# Designing a minibinder for a bacterial tRNA/rRNA methyltransferase/putative endonuclease

The binder covers the edge of a β-sheet and the neighboring helices and loops of its target, a bacterial tRNA/rRNA methyltransferase/putative endonuclease. This surface mixes charged and nonpolar side chains, and the sequence shown may be one domain of the protein.

Target: MRLEPPRSHHISYVPFVYLLRCSDGSFYVGSTRDLEQRLTEHALGVVKGYTSKRRPVELLWSLETDRVDDAAELERQIKGWRRAKRLALVEGRLGDLRALARAGPHSEGR

Starting minibinder, 81 residues: MSLEELKRLLELVRKMREAVERGDFWIDEKGYIYINVEGREYVLYFEVTGEPAKKREQIVRFLKTIEAKIEEDIKKKEAEQ

All structures and binding effects here, however plausible, come from computation rather than measurement. Each design is made from and compared with the reference, the best design so far, beginning with the starting sequence.

## Design 1: F46N and Q58K

What happens with F46N in a binder loop and Q58K in helix 2?

Prediction: The design ranks far lower and has no reliable pose. Binder Phe46 lies against target Trp61, Val90 and Glu91, while Gln58 has no consistent partner. Replacing the ring with a polar amide is the likelier cause, though the mutations are not separated.

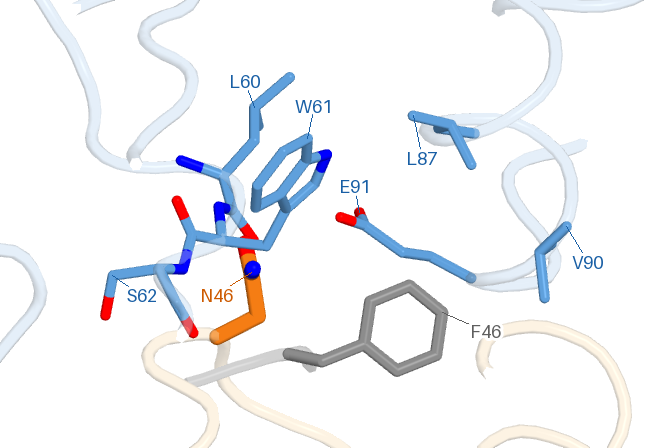
F46N overlaid on the reference pose near target Trp61, Val90 and Glu91, with the old side chain gray, the new one orange and target residues blue. Only one of the repeated predictions is pictured each time, with dashes for its possible hydrogen bonds; the discussion ignores those that don't recur across predictions.

## Design 2: L9K

How does L9K, in helix 1, affect binding?

Prediction: It is expected to reduce affinity sharply. Binder Leu9 rests on target Asp70 and Leu74, and the lysine variant cannot be placed with confidence. Despite the nearby acid, burying a charge against Leu74 is probably too costly.

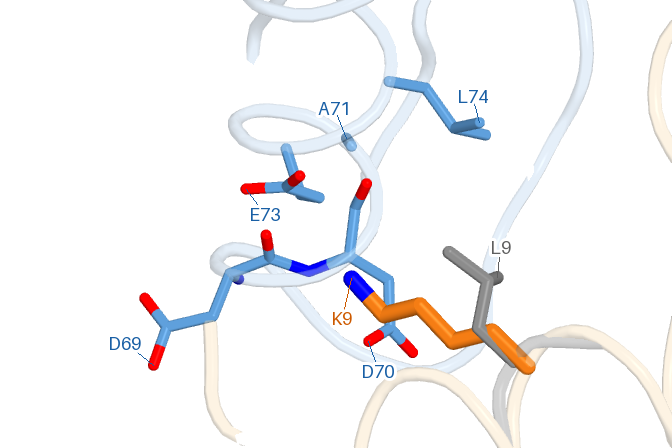
L9K overlaid on the reference pose beside target Asp70 and Leu74.

## Design 3: L9F

What does an aromatic ring, L9F, do in the same place?

Prediction: It ranks lower. Binder Phe9 keeps target Leu74 and reaches Thr65 but leaves Asp70. Elsewhere, binder Met1 gains a backbone hydrogen bond to target Glu73, and binder Phe46 parts from target Glu91. The ring preserves nonpolar character but may fit less neatly than leucine.

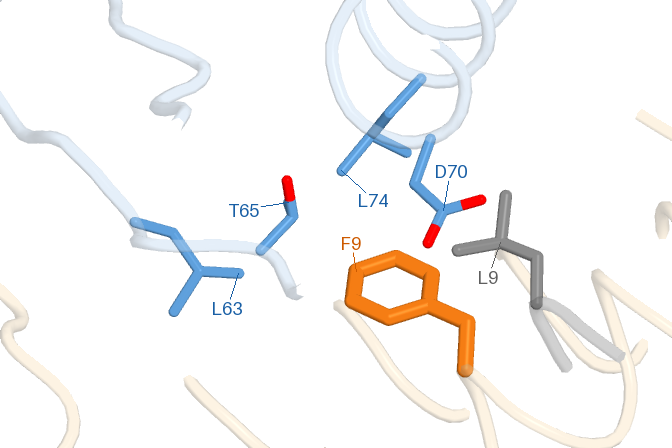
L9F with target Thr65, Asp70 and Leu74.

## Design 4: Y45T and F62S

What follows from Y45T in strand 3 and F62S in helix 2?

Prediction: A large predicted loss follows, with no dependable pose. Binder Tyr45 covers target Leu59, Leu60 and Trp61 and pairs its backbone with Ser62. Binder Phe62 also meets that tryptophan. Small polar replacements probably strip away this packing, though each one's share is unknown.

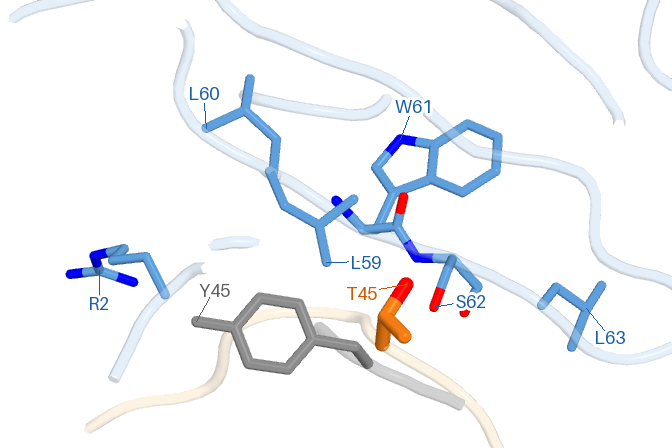
Y45T overlaid on the reference pose along target Leu59, Leu60, Trp61 and Ser62.

## Design 5: E5S

How does E5S, in helix 1, compare?

Prediction: It ranks higher and becomes the reference. Binder Glu5 only grazes target Arg67, whereas Ser5 hydrogen-bonds to target Asp70 and sits against it and Glu73. Among other contacts gained and lost, binder Arg8 forms a salt bridge with target Asp69. A small, neutral hydroxyl probably suits this acidic helix better than another negative charge.

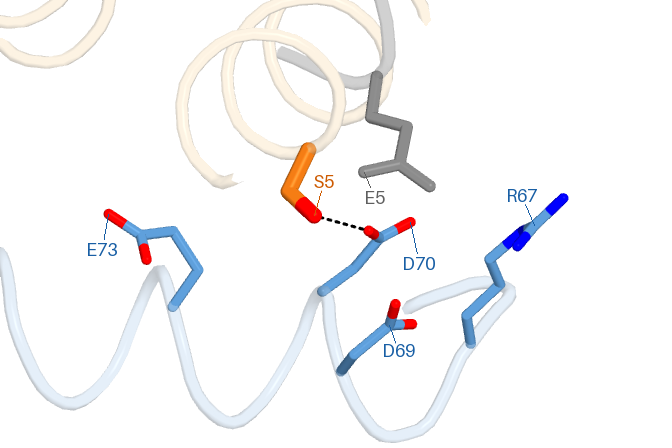
E5S among target Arg67, Asp69, Asp70 and Glu73.

## Design 6: M16W and R61L

What comes of M16W in helix 1 with R61L in helix 2?

Prediction: The pair is expected to hurt badly. Binder Trp16 retains methionine's contact with target Leu63 and adds Glu64, while binder Leu61 gives up arginine's faint contact with target Glu91. Binder Ser5, Leu9 and Tyr32 lose some packing, although Leu44 and Phe62 gain some. The bulky indole may unsettle the fit, but neither mutation can be singled out.

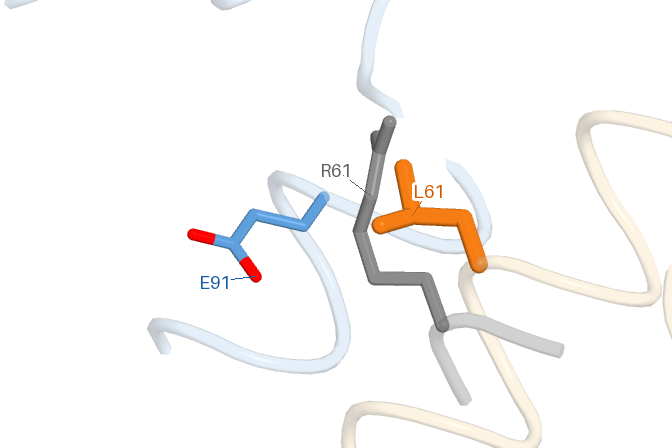
R61L near target Glu91.

## Design 7: F46I and I66L

Where does F46I in the loop, combined with I66L in helix 2, leave the design?

Prediction: This is a predicted gain, and both mutations join E5S in the reference. Binder Ile46 meets target Trp61 as phenylalanine does. Binder Leu66 brushes target Leu63, Leu74 and Trp81, where isoleucine brushes only Leu63. Binder Tyr32 also gains a hydrogen bond to target Glu36. The reshaped nonpolar side chains may settle better, but the credit cannot be divided.

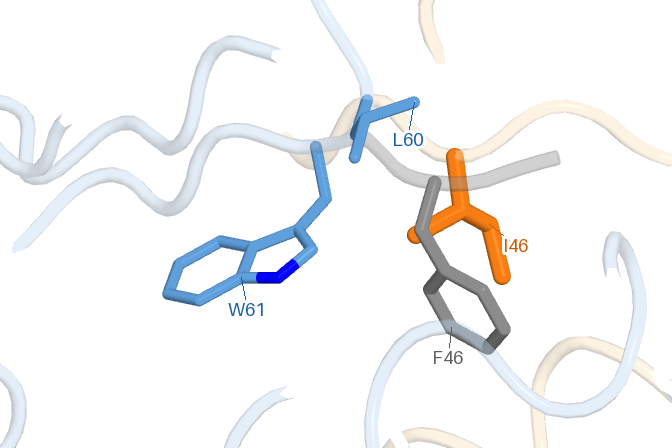
F46I beside target Leu60 and Trp61.

## Design 8: I46G

What if I46G removes that loop side chain?

Prediction: The design ranks lower. Binder Gly46 only skims target Leu60, Trp61 and Leu94, in place of isoleucine's firm contact with Trp61. The pose moves, and binder Tyr32 loses its hydrogen bond to target Glu36. Lost packing and a more flexible loop could both contribute.

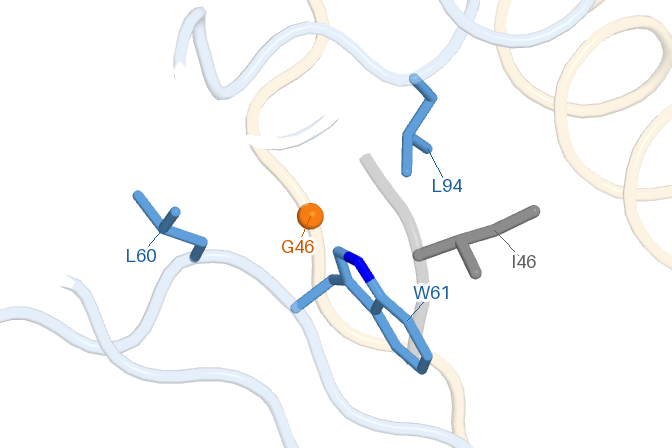
I46G with target Leu60, Trp61 and Leu94.

## Design 9: Y42N

What is the effect of Y42N in strand 3?

Prediction: The ranking hardly moves, so the reference keeps tyrosine. Binder Tyr42 lies on target Glu64 and Asp66 and hydrogen-bonds to the latter, while asparagine retains only Glu64. Binder Ile46 picks up target Arg93. The hydrogen bond may be worth little because water can replace it.

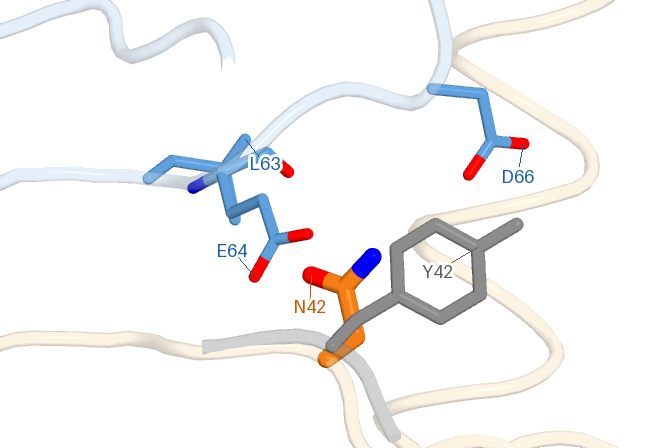
Y42N beside target Glu64 and Asp66.

## Design 10: Y34N

How does the same exchange fare in strand 2, as Y34N?

Prediction: It is essentially neutral and is not kept. Binder Tyr34 scarcely reaches target Ile11, and asparagine has no lasting contact, so there is probably little to lose.

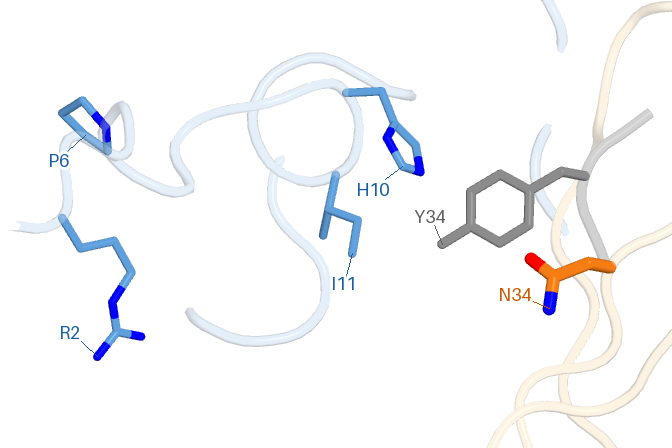
Y34N near target Pro6, His10 and Ile11.

## Design 11: V13I and R40N

What do V13I in helix 1 and R40N in strand 3 do together?

Prediction: They are expected to reduce affinity greatly, and the pose becomes uncertain. Binder Val13 lightly touches target Leu63, while binder Arg40 forms salt bridges with target Glu64 and Asp66. The lost charge is the likelier cause, although this pair cannot rule out crowding by isoleucine.

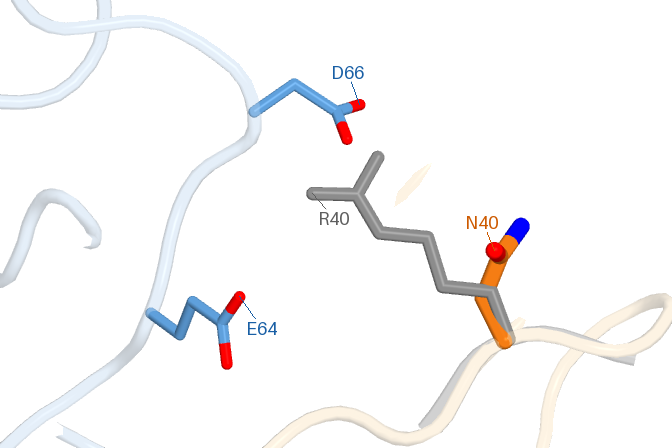
R40N overlaid on the reference pose beside target Glu64 and Asp66.

## Design 12: L6E

What happens when L6E puts an acid in helix 1?

Prediction: Little changes, and the reference stands. Like leucine, binder Glu6 lies against target Glu73 and Gln77. It adds a hydrogen bond to Gln77 but brings its charge near Glu73. That bond, and a new salt bridge from binder Lys77 to target Glu73, may offset the repulsion.

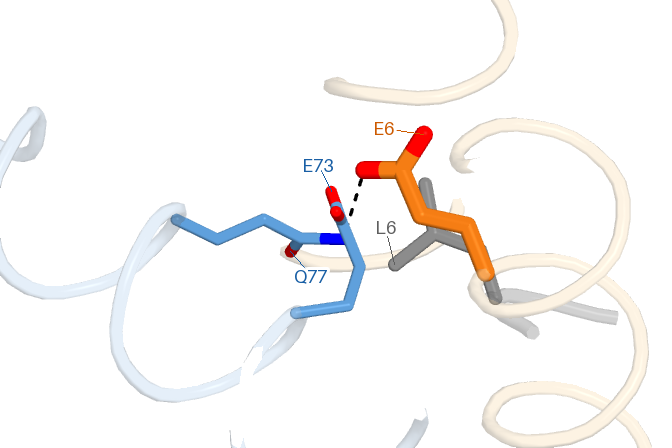
L6E with target Glu73 and Gln77.

## Design 13: R40N

How does R40N behave alone?

Prediction: It ranks far lower, again without a trustworthy pose, so V13I is not needed for a loss of this size. Short, neutral asparagine cannot reproduce binder Arg40's salt bridges to target Glu64 and Asp66, which appear to anchor strand 3.

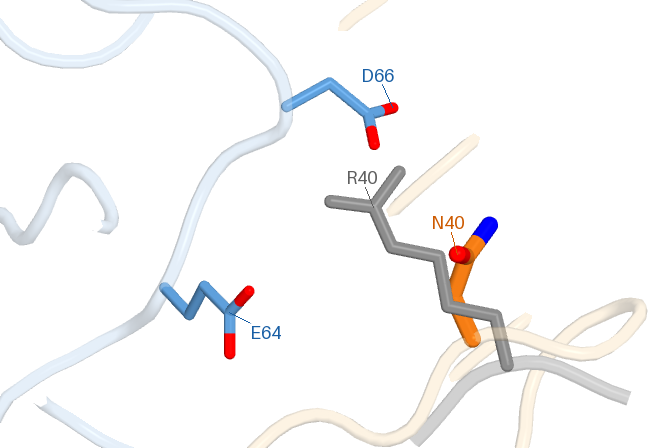
R40N alone, overlaid on the reference pose near target Glu64 and Asp66.

## Design 14: W26Y and D28E

What results from W26Y and D28E, both in strand 1?

Prediction: The design ranks about level, and neither mutation is retained. Binder Trp26 and Asp28 make no persistent target contact, nor does Glu28. Binder Tyr26 just reaches target Arg7, which binder Tyr34 now also meets. These conservative changes seem too peripheral to matter.

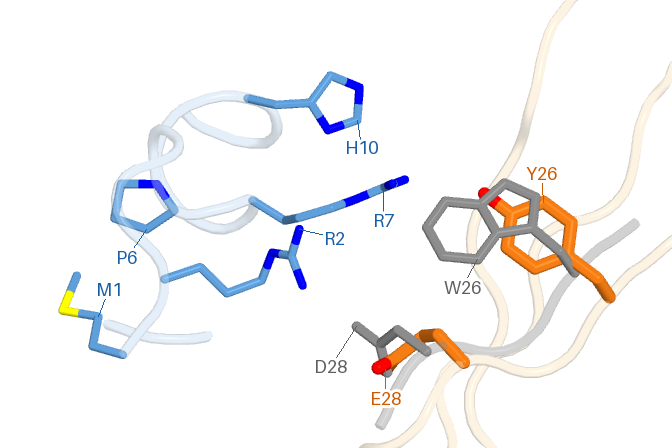
W26Y and D28E near target Pro6, Arg7 and His10.

## Design 15: F62H

What does exchanging rings with F62H do in helix 2?

Prediction: The predicted loss is large. Binder Phe62 leans on target Trp61, and with histidine no convincing pose emerges. The smaller, more polar ring is probably a poor partner for this hydrophobic surface, consistent with the earlier design containing F62S.

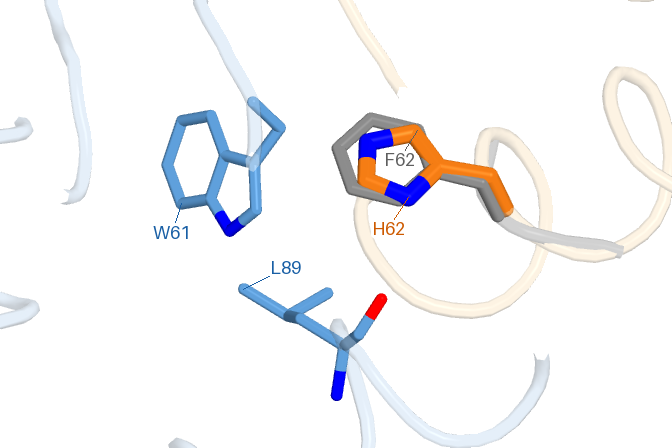
F62H overlaid on the reference pose beside target Trp61 and Leu89.

## Design 16: L6V

How does the binder respond to L6V in helix 1?

Prediction: Expected affinity is about unchanged, and leucine stays. Binder Val6 keeps the contacts with target Glu73 and Gln77. Binder Lys30 and Lys77 gain salt bridges to target Glu36 and Glu73, respectively, with no evident benefit. Together with L6E, this suggests a tolerant position.

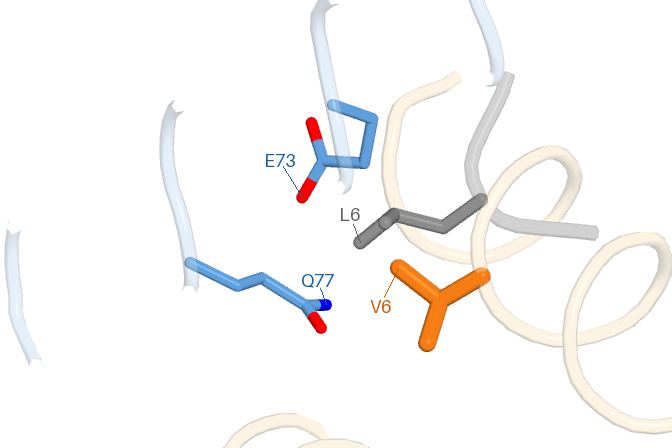
L6V against target Glu73 and Gln77.

## Design 17: K69F

What happens when K69F trades a charge for a ring in helix 2?

Prediction: It is expected to enhance affinity and enters the reference. Binder Lys69 rests only on target Trp81, whereas phenylalanine also reaches target Lys85, Leu89 and Leu94. The ring probably covers this largely nonpolar patch more fully, without burying a charge. Elsewhere, binder Lys30 pairs with target Glu36, and binder Lys76 nears the similarly charged target Lys85.

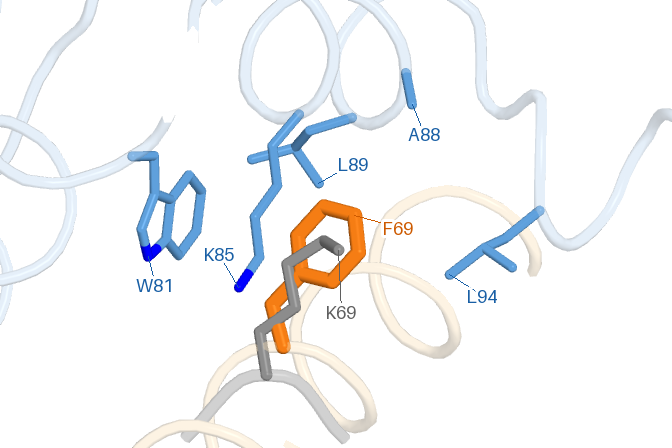
K69F among target Trp81, Lys85, Leu89 and Leu94.

## Design 18: Y32F

What does removing a hydroxyl with Y32F do in strand 2?

Prediction: The result is a near tie, leaving the reference in place. Binder Tyr32 contacts target Ile11 and hydrogen-bonds to Glu36, while phenylalanine only grazes target Leu35 and Ser62. Binder Lys30 also loses its salt bridge to that glutamate, so these polar contacts appear dispensable.

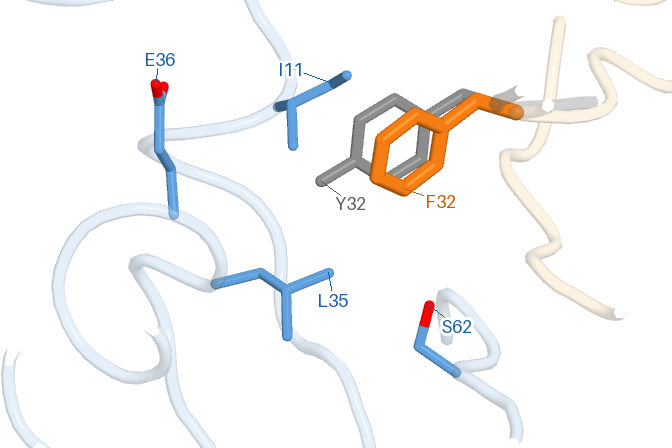
Y32F with target Ile11, Leu35, Glu36 and Ser62.

## The design with E5S, F46I, I66L and K69F

Design 17 is the best overall. It ranks far higher than the start, and its interface is predicted with confidence.

Final sequence: MSLESLKRLLELVRKMREAVERGDFWIDEKGYIYINVEGREYVLYIEVTGEPAKKREQIVRFLKTLEAFIEEDIKKKEAEQ

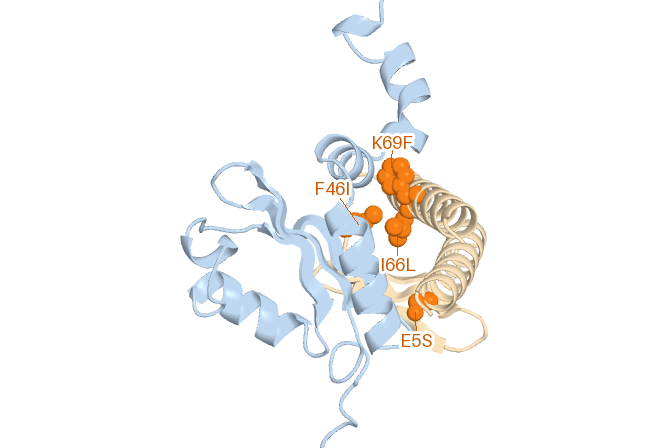
The final complex, with the target pale blue, the binder pale orange and the side chains of E5S, F46I, I66L and K69F as orange spheres.

## What does this target want from a binder?

The predictions favor a binder strand paired with the target's sheet, with binder Val43 and Tyr45 making backbone hydrogen bonds to target Glu64 and Ser62. They strongly favor arginine at binder position 40, facing target Glu64 and Asp66.

Beside that strand, they favor well-fitted nonpolar side chains: binder Leu9 on target Leu74, binder Phe62 and Ile46 on target Trp61, and binder Phe69 among target Trp81, Leu89 and Leu94. Ile46 gains only in combination with Leu66, as far as these designs show, and the case for Tyr45's ring also rests on a paired mutation. At binder position 5, facing target Asp70 and Glu73, serine is preferred to glutamate.

The predictions argue against lysine or phenylalanine at binder position 9, losing the charge at 40, glycine and probably asparagine at 46, polar residues at 62, and M16W combined with R61L. Binder positions 6, 26, 28, 32, 34 and 42 tolerate the replacements tried, even where a modelled hydrogen bond is lost.